Researcher: How does a nanobody grip a site where greasy side chains sit among charged loops and exposed backbone? The target is a putative zinc ribbon domain-containing protein from unclassified candidate division Zixibacteria.

Target sequence: MPTSICKACARLMKEKEDFPRGNFDSDYCASCVDHKGNLKPRDIIRVNMIRYRVNNTGVSEEEAAEIVDNLMRSLPAWNKPKTPTT

Starting nanobody: QVQLVETGGGLVQAGGSLRLSCVASGGLSSNLFVGWFRQAPGKERDFVAGIRIAFGMTYYQDSVKGRFTISRDNAKNTVYLQMNSLKPEDTAVYYCKAINLAKSSRDPDAGVWGRGTLVTVSS

Backbone model:
């Protein structure tokens, strides 16, 4: 089984169910794409990540949001390089 | 392209400890995720532990949580796996893998494997 890291939420992708529609070449996990295979809006992914941390660690929503915002800024989906000219 | 060399394997009694090292000769770039995987005879290569070099975010398979610790030393371009409270079921060849998260998963250069180091845990 391939193993990777979701480039939108940093989730470990190590099971078949972690990959959208069985696509082991996906840059994103099944939770971060919609039914058409498109990356969900950043705010949707952010809310889901915050809820997960609150539910699993018991930290406040505000504390979870700070952690999630810092994490997302480091990920390729949201940390896009400047577009070069020509 | 980063190249990986694992060291630190050997024979150890159950309950013992070992520290594995993965040296990244091309550098331990902040774009890397570095993971340890293991393969017992007749089994698939399974994830053990991993670290995002940026922020040092760590990941553990449930069976090793509390016993294994992954860490890094950026100055030495090295990722470590500290394995404590070893059990006979931890016996495997341990491989280091580096994934360049800045590259597409379809890019054949996105990931690279080391050659592996054998860990044997006797009862």
């Amino acid at each position: 089984m391939p193993t990777s890291i979701c480039k939108a939420c940093a989730r470990l992708m190590k099971e078949k169910e972690d990959f959208p529609r069985g696509n082991f070449d996906s840059d994103y996990c099944a939770s971060c794409v919609d039914h058409k295979g498109n990356l969900k809006p950043r705010d949707i992914i952010r809310v889901n990540m915050i809820r997960y941390r609150v539910n699993n660690t018991g930290v406040s929503e505000e504390e979870a949001a700070e952690i999630v915002d810092n994490l997302m800024r480091s990920l390729p989906a949201w940390n896009k390089p400047k577009t070069p000219t020509t | 392209q980063v190249q990986l060399v694992e060291t630190g394997g050997g024979l150890v009694q159950a309950g013992g400890s070992l520290r594995l090292s993965c040296v990244a000769s091309g550098g331990l770039s902040s774009n890397l995720f570095v993971g340890w995987f293991r393969q017992a005879p007749g089994k698939e290569r399974d994830f053990v532990a991993g670290i995002r070099i940026a922020f040092g975010m760590t990941y553990y398979q449930d069976s090793v949580k509390g016993r294994f610790t992954i860490s890094r030393d950026n100055a030495k371009n090295t990722v470590y796996l500290q394995m404590n409270s070893l059990k006979p079921e931890d016996t495997a060849v341990y491989y280091c893998k580096a994934i360049n998260l800045a590259k597409s998963s379809r890019d054949p250069d996105a990931g690279v494997w080391g050659r592996g180091t054998l860990v044997t845990v006797s009862s």

Modeller: Numbering runs sequentially along each chain. All structures and binding effects here come from computation, not measurement. Each trial mutates the reference, meaning the best nanobody so far.

Researcher: Does Y59L+S104R give a stronger binder than the reference, or a weaker one?

Modeller: A far weaker one is predicted, with no reliable pose. In the reference, Y59 in CDR2 packs against target I5 and L12 and hydrogen-bonds to the A10 backbone. Leucine lacks both ring and hydroxyl. S104 in CDR3 only grazes target K7 and D27.

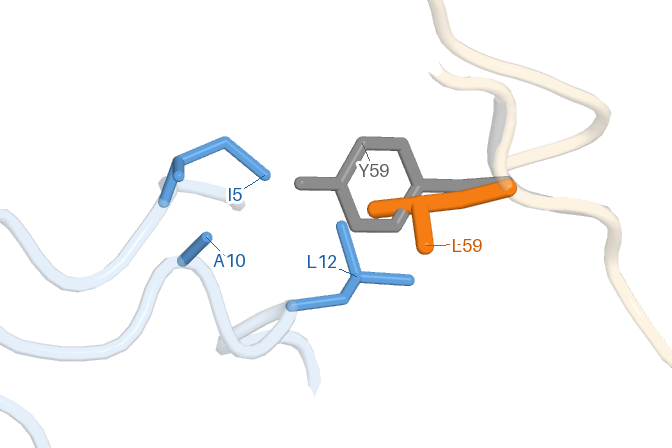
Y59L overlaid on the reference pose near target I5, A10 and L12, with the old side chain gray, the new orange and target residues blue. In every panel, a dashed line is a polar contact in that particular model; some don't hold up in repeat predictions, and the text doesn't count them.

Researcher: Should F33R+S105R be avoided?

Modeller: Yes, predicted binding drops sharply. F33 in CDR1 rests on target I5, a greasy partner that probably suits arginine poorly. S105 in CDR3 contacts target D25 and hydrogen-bonds to D27. The variant has no dependable pose, and either mutation could be responsible.

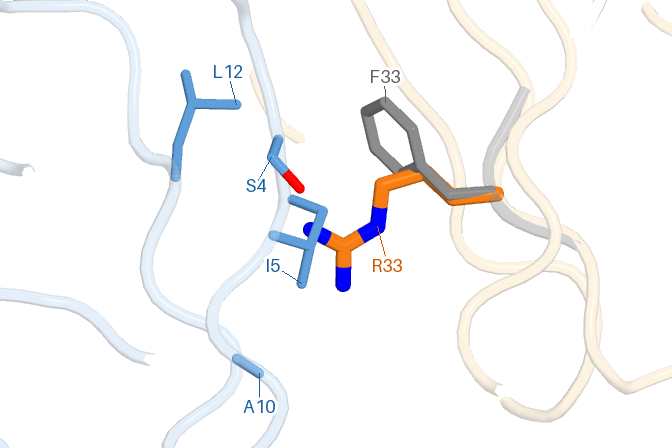
F33R overlaid on the reference pose, with target S4, I5, A10 and L12.

Researcher: Is the binder improved by F55H+I99N?

Modeller: It appears not; modelled binding worsens greatly and the pose is uncertain. F55 in CDR2 leans on target S74, while I99 in CDR3 brushes T3 and S4. Both replacements are more polar, which may make burial costlier.

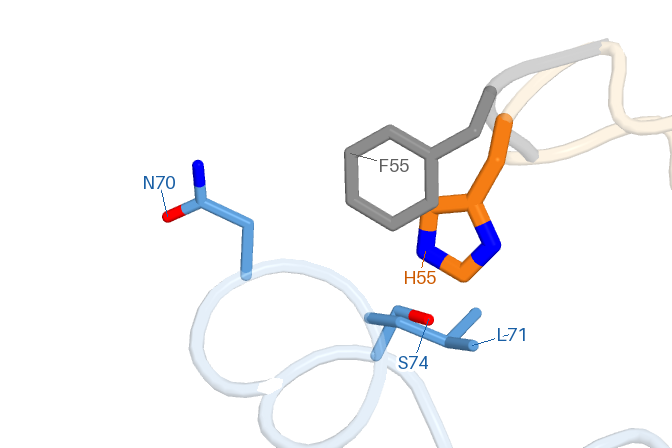
F55H overlaid on the reference pose, with target N70, L71 and S74.

Researcher: What happens to binding with Y59M+L101Y?

Modeller: It is predicted to decrease steeply, leaving no trustworthy pose. Methionine cannot supply tyrosine's hydroxyl to target A10. L101 in CDR3 lightly touches target I5, K7 and P76, where a ring might not fit.

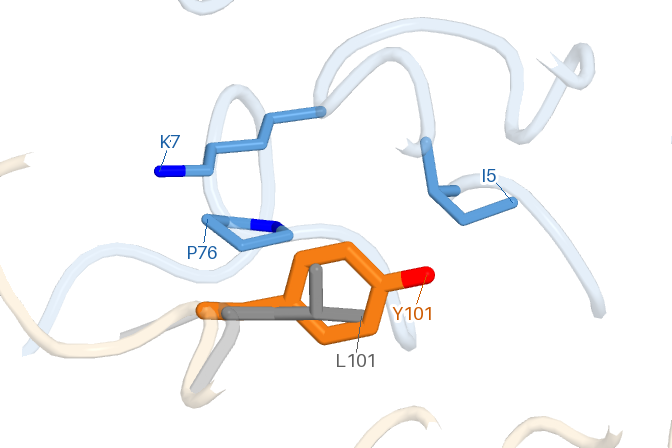
L101Y overlaid on the reference pose, with target I5, K7 and P76.

Researcher: Tell me plainly whether F55Y+Y59G helps or harms.

Modeller: It harms predicted binding badly, and no clear pose emerges. Glycine removes the whole side chain that covers target I5 and L12. That seems more drastic than adding a hydroxyl near target S74, but the effects aren't separated.

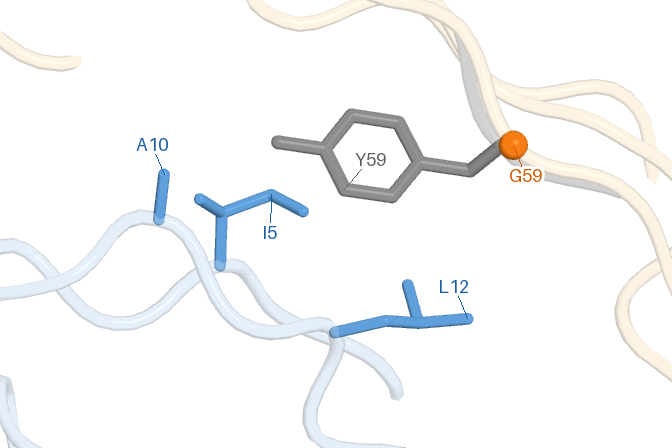
Y59G overlaid on the reference pose, with target I5, A10 and L12.

Researcher: What is the expected outcome of F55H+R106Y?

Modeller: Probably much diminished binding, without a settled pose. R106 in CDR3 lies against target D25, and tyrosine gives up its complementary charge. Histidine again replaces the phenyl ring beside target S74.

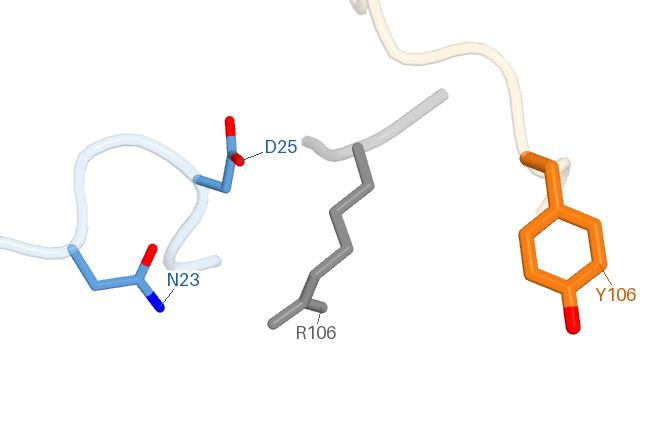
R106Y overlaid on the reference pose, with target N23 and D25.

Researcher: Is F33D+S104K stronger or weaker than the reference?

Modeller: Far weaker in the prediction, with its placement unresolved. Aspartate replaces the ring on target I5 with a charge that is probably costly to bury. Lysine replaces a serine that hardly engages target K7 and D27.

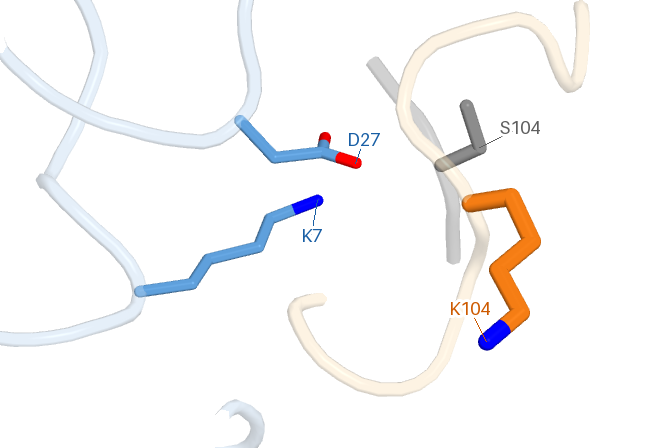
S104K overlaid on the reference pose, with target K7 and D27.

Researcher: Should I avoid F55Y+L101Y+S104N?

Modeller: Yes, computed binding falls heavily. The binder residues at 101 and 104 originally make only glancing contacts around target K7, and F55 meets S74. All three side chains grow, so crowding is possible, but no credible pose exists to check.

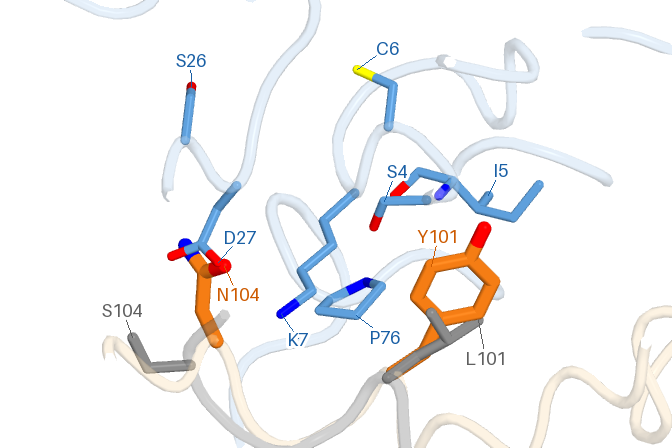
L101Y and S104N overlaid on the reference pose, with target S4, I5, C6, K7, S26, D27 and P76.

Researcher: Does Y59L+R106S improve the binder?

Modeller: It appears not; predicted binding is much worse and the pose indefinite. Leucine again cannot bond to target A10 as tyrosine does, while serine removes the positive charge beside target D25.

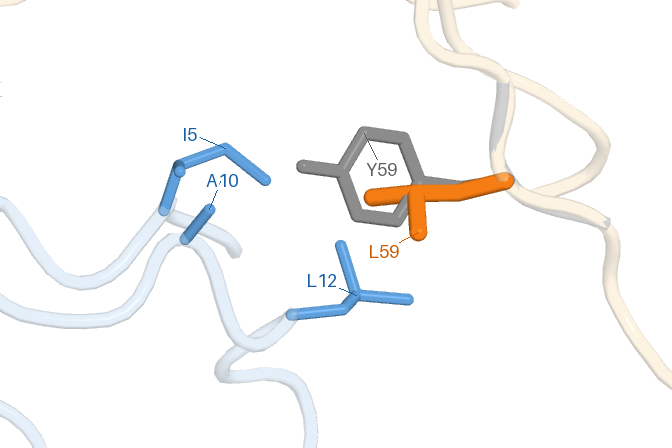
Y59L overlaid on the reference pose, with target I5, A10 and L12.

Researcher: Suppose I introduce Y59F+S104N. What happens?

Modeller: Modelled binding decreases sharply, with no convincing pose. Phenylalanine keeps the ring but loses the hydroxyl, suggesting that the bond to target A10 matters. S104N, near target D27, could also contribute. The starting design remains the reference.

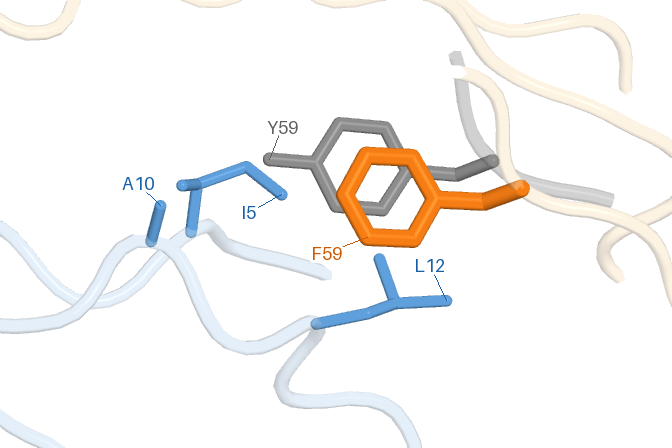
Y59F with target I5, A10 and L12.

Researcher: Plainly, does A102R+S105I help or harm?

Modeller: It helps predicted binding, and becomes the reference. In CDR3, A102 has no lasting contact, whereas arginine reaches the backbone of target N79. I105 loses serine's side-chain hydrogen bond to target D27 but keeps the backbone one, and packs against P2 and S26 as well as D25. Binder R52 also gains packing on target I5, S74 and L75. Longer reach and broader packing may both contribute.

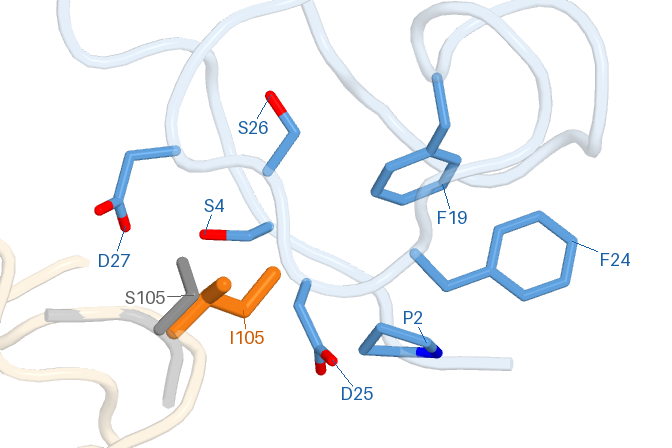
S105I with target P2, S4, F19, F24, D25, S26 and D27.

Researcher: What should I expect from R52L+D109E?

Modeller: Probably improved binding, so both mutations carry forward. R52 in CDR2 loses its hydrogen bonds to target S74, and leucine only skims A10, L71 and L75. CDR3 position 109 makes no steady contact either way. Binder F55 gains target I67, but I99, L101 and I105 each lose some packing. The contacts don't explain the gain, though removing a charge from greasy surroundings might help.

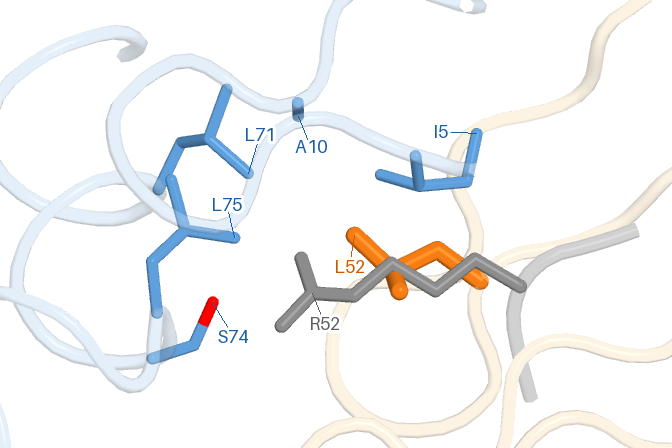
R52L with target I5, A10, L71, S74 and L75.

Researcher: Is S29K+F55V a stronger binder or a weaker one?

Modeller: A stronger one is predicted, making it the new reference. CDR1 position 29 stays out of steady contact. F55 by now lies against target I67, N70 and L71; valine keeps only L71, while binder I105 regains target P2. The ring seems dispensable, although these contacts leave the improvement largely unexplained.

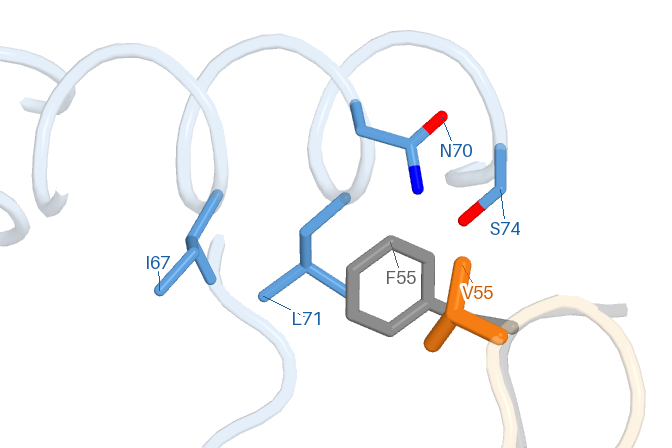
F55V with target I67, N70, L71 and S74.

Researcher: Should F33H+L52P+Y59K be avoided?

Modeller: Yes, predicted binding plunges and the pose becomes unreliable. Both aromatic residues on target I5 give way to polar ones, and proline may distort CDR2 where leucine grazes target L71 and L75. None can be blamed individually.

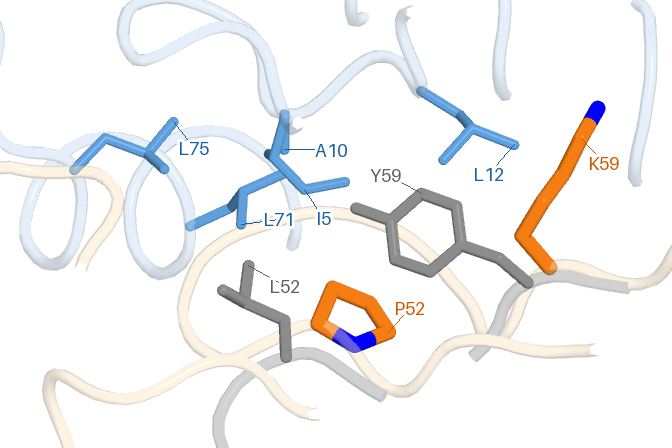
Y59K and L52P overlaid on the reference pose, with target I5, A10, L12, L71 and L75.

Researcher: Is the binder improved by K103I+S104R+R106S?

Modeller: It appears so in the prediction, and all three CDR3 mutations join the reference. Position 103 bonds to target K7 through its backbone, so isoleucine keeps that bond while removing a possibly repulsive charge. R104 still only brushes target K7 and D27, and S106 still meets D25. Binder L52 and L101 gain packing on target I5, and I99 on S4. S104R and R106S each appeared earlier with Y59L, which casts suspicion on Y59L, although the background differs.

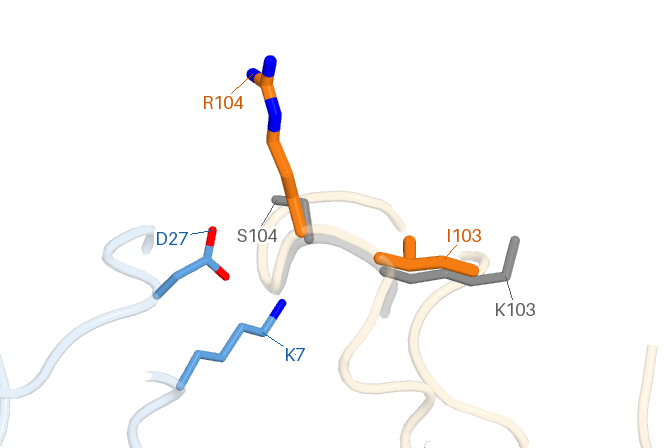
K103I and S104R with target K7 and D27.

Researcher: What happens on introducing I99V+I105L?

Modeller: Predicted binding decreases, so the reference stays. The shorter V99 only grazes target T3 and S4, where isoleucine packs against S4. L105 retains target S4, D25 and the backbone bond to D27, but loses packing on P2, S26 and D27. Shape seems to matter as well as greasiness.

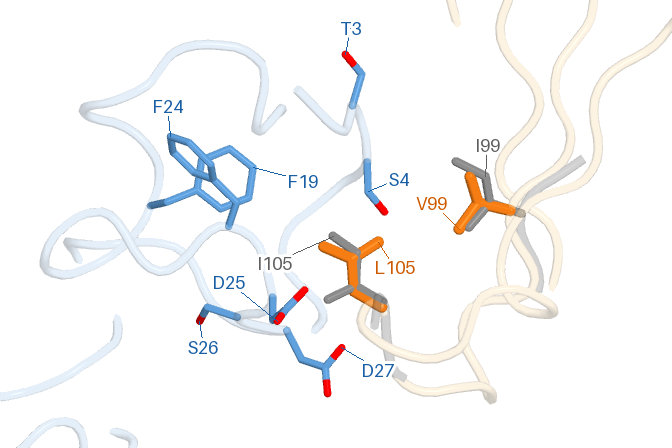
I105L and I99V with target T3, S4, F19, F24, D25, S26 and D27.

Researcher: Which design is best overall?

Modeller: The one carrying S29K+R52L+F55V+A102R+K103I+S104R+S105I+R106S+D109E. It is predicted to bind far better than the start, with a confidently modelled interface.

Final sequence: QVQLVETGGGLVQAGGSLRLSCVASGGLKSNLFVGWFRQAPGKERDFVAGILIAVGMTYYQDSVKGRFTISRDNAKNTVYLQMNSLKPEDTAVYYCKAINLRIRISDPEAGVWGRGTLVTVSS

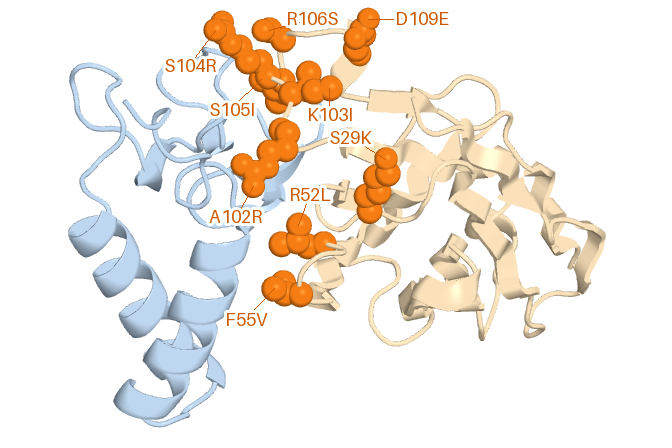
The final complex, with the target pale blue, the binder pale orange and side chains that differ from the start as orange spheres.

Researcher: What does this target want from a binder?

Modeller: The predictions favor nonpolar cover for target I5, supplied by binder F33, L52, Y59 and L101, with framework F37 and F47 on target T3 and F47 also on L12. Tyrosine suits 59, offering both packing and a bond to the A10 backbone. Binder V55 and M57 provide nonpolar contact with target L71.

In CDR3, they favor isoleucine at 99 and 105, arginine at 102 reaching target N79, and backbone bonds from 101 and 103 to target K7 and from 105 to D27.

They argue against replacing Y59, putting charged or polar residues at 33, and introducing histidine or tyrosine at 55 or tyrosine at 101. Every mutation comes in combination, so these preferences remain inferences.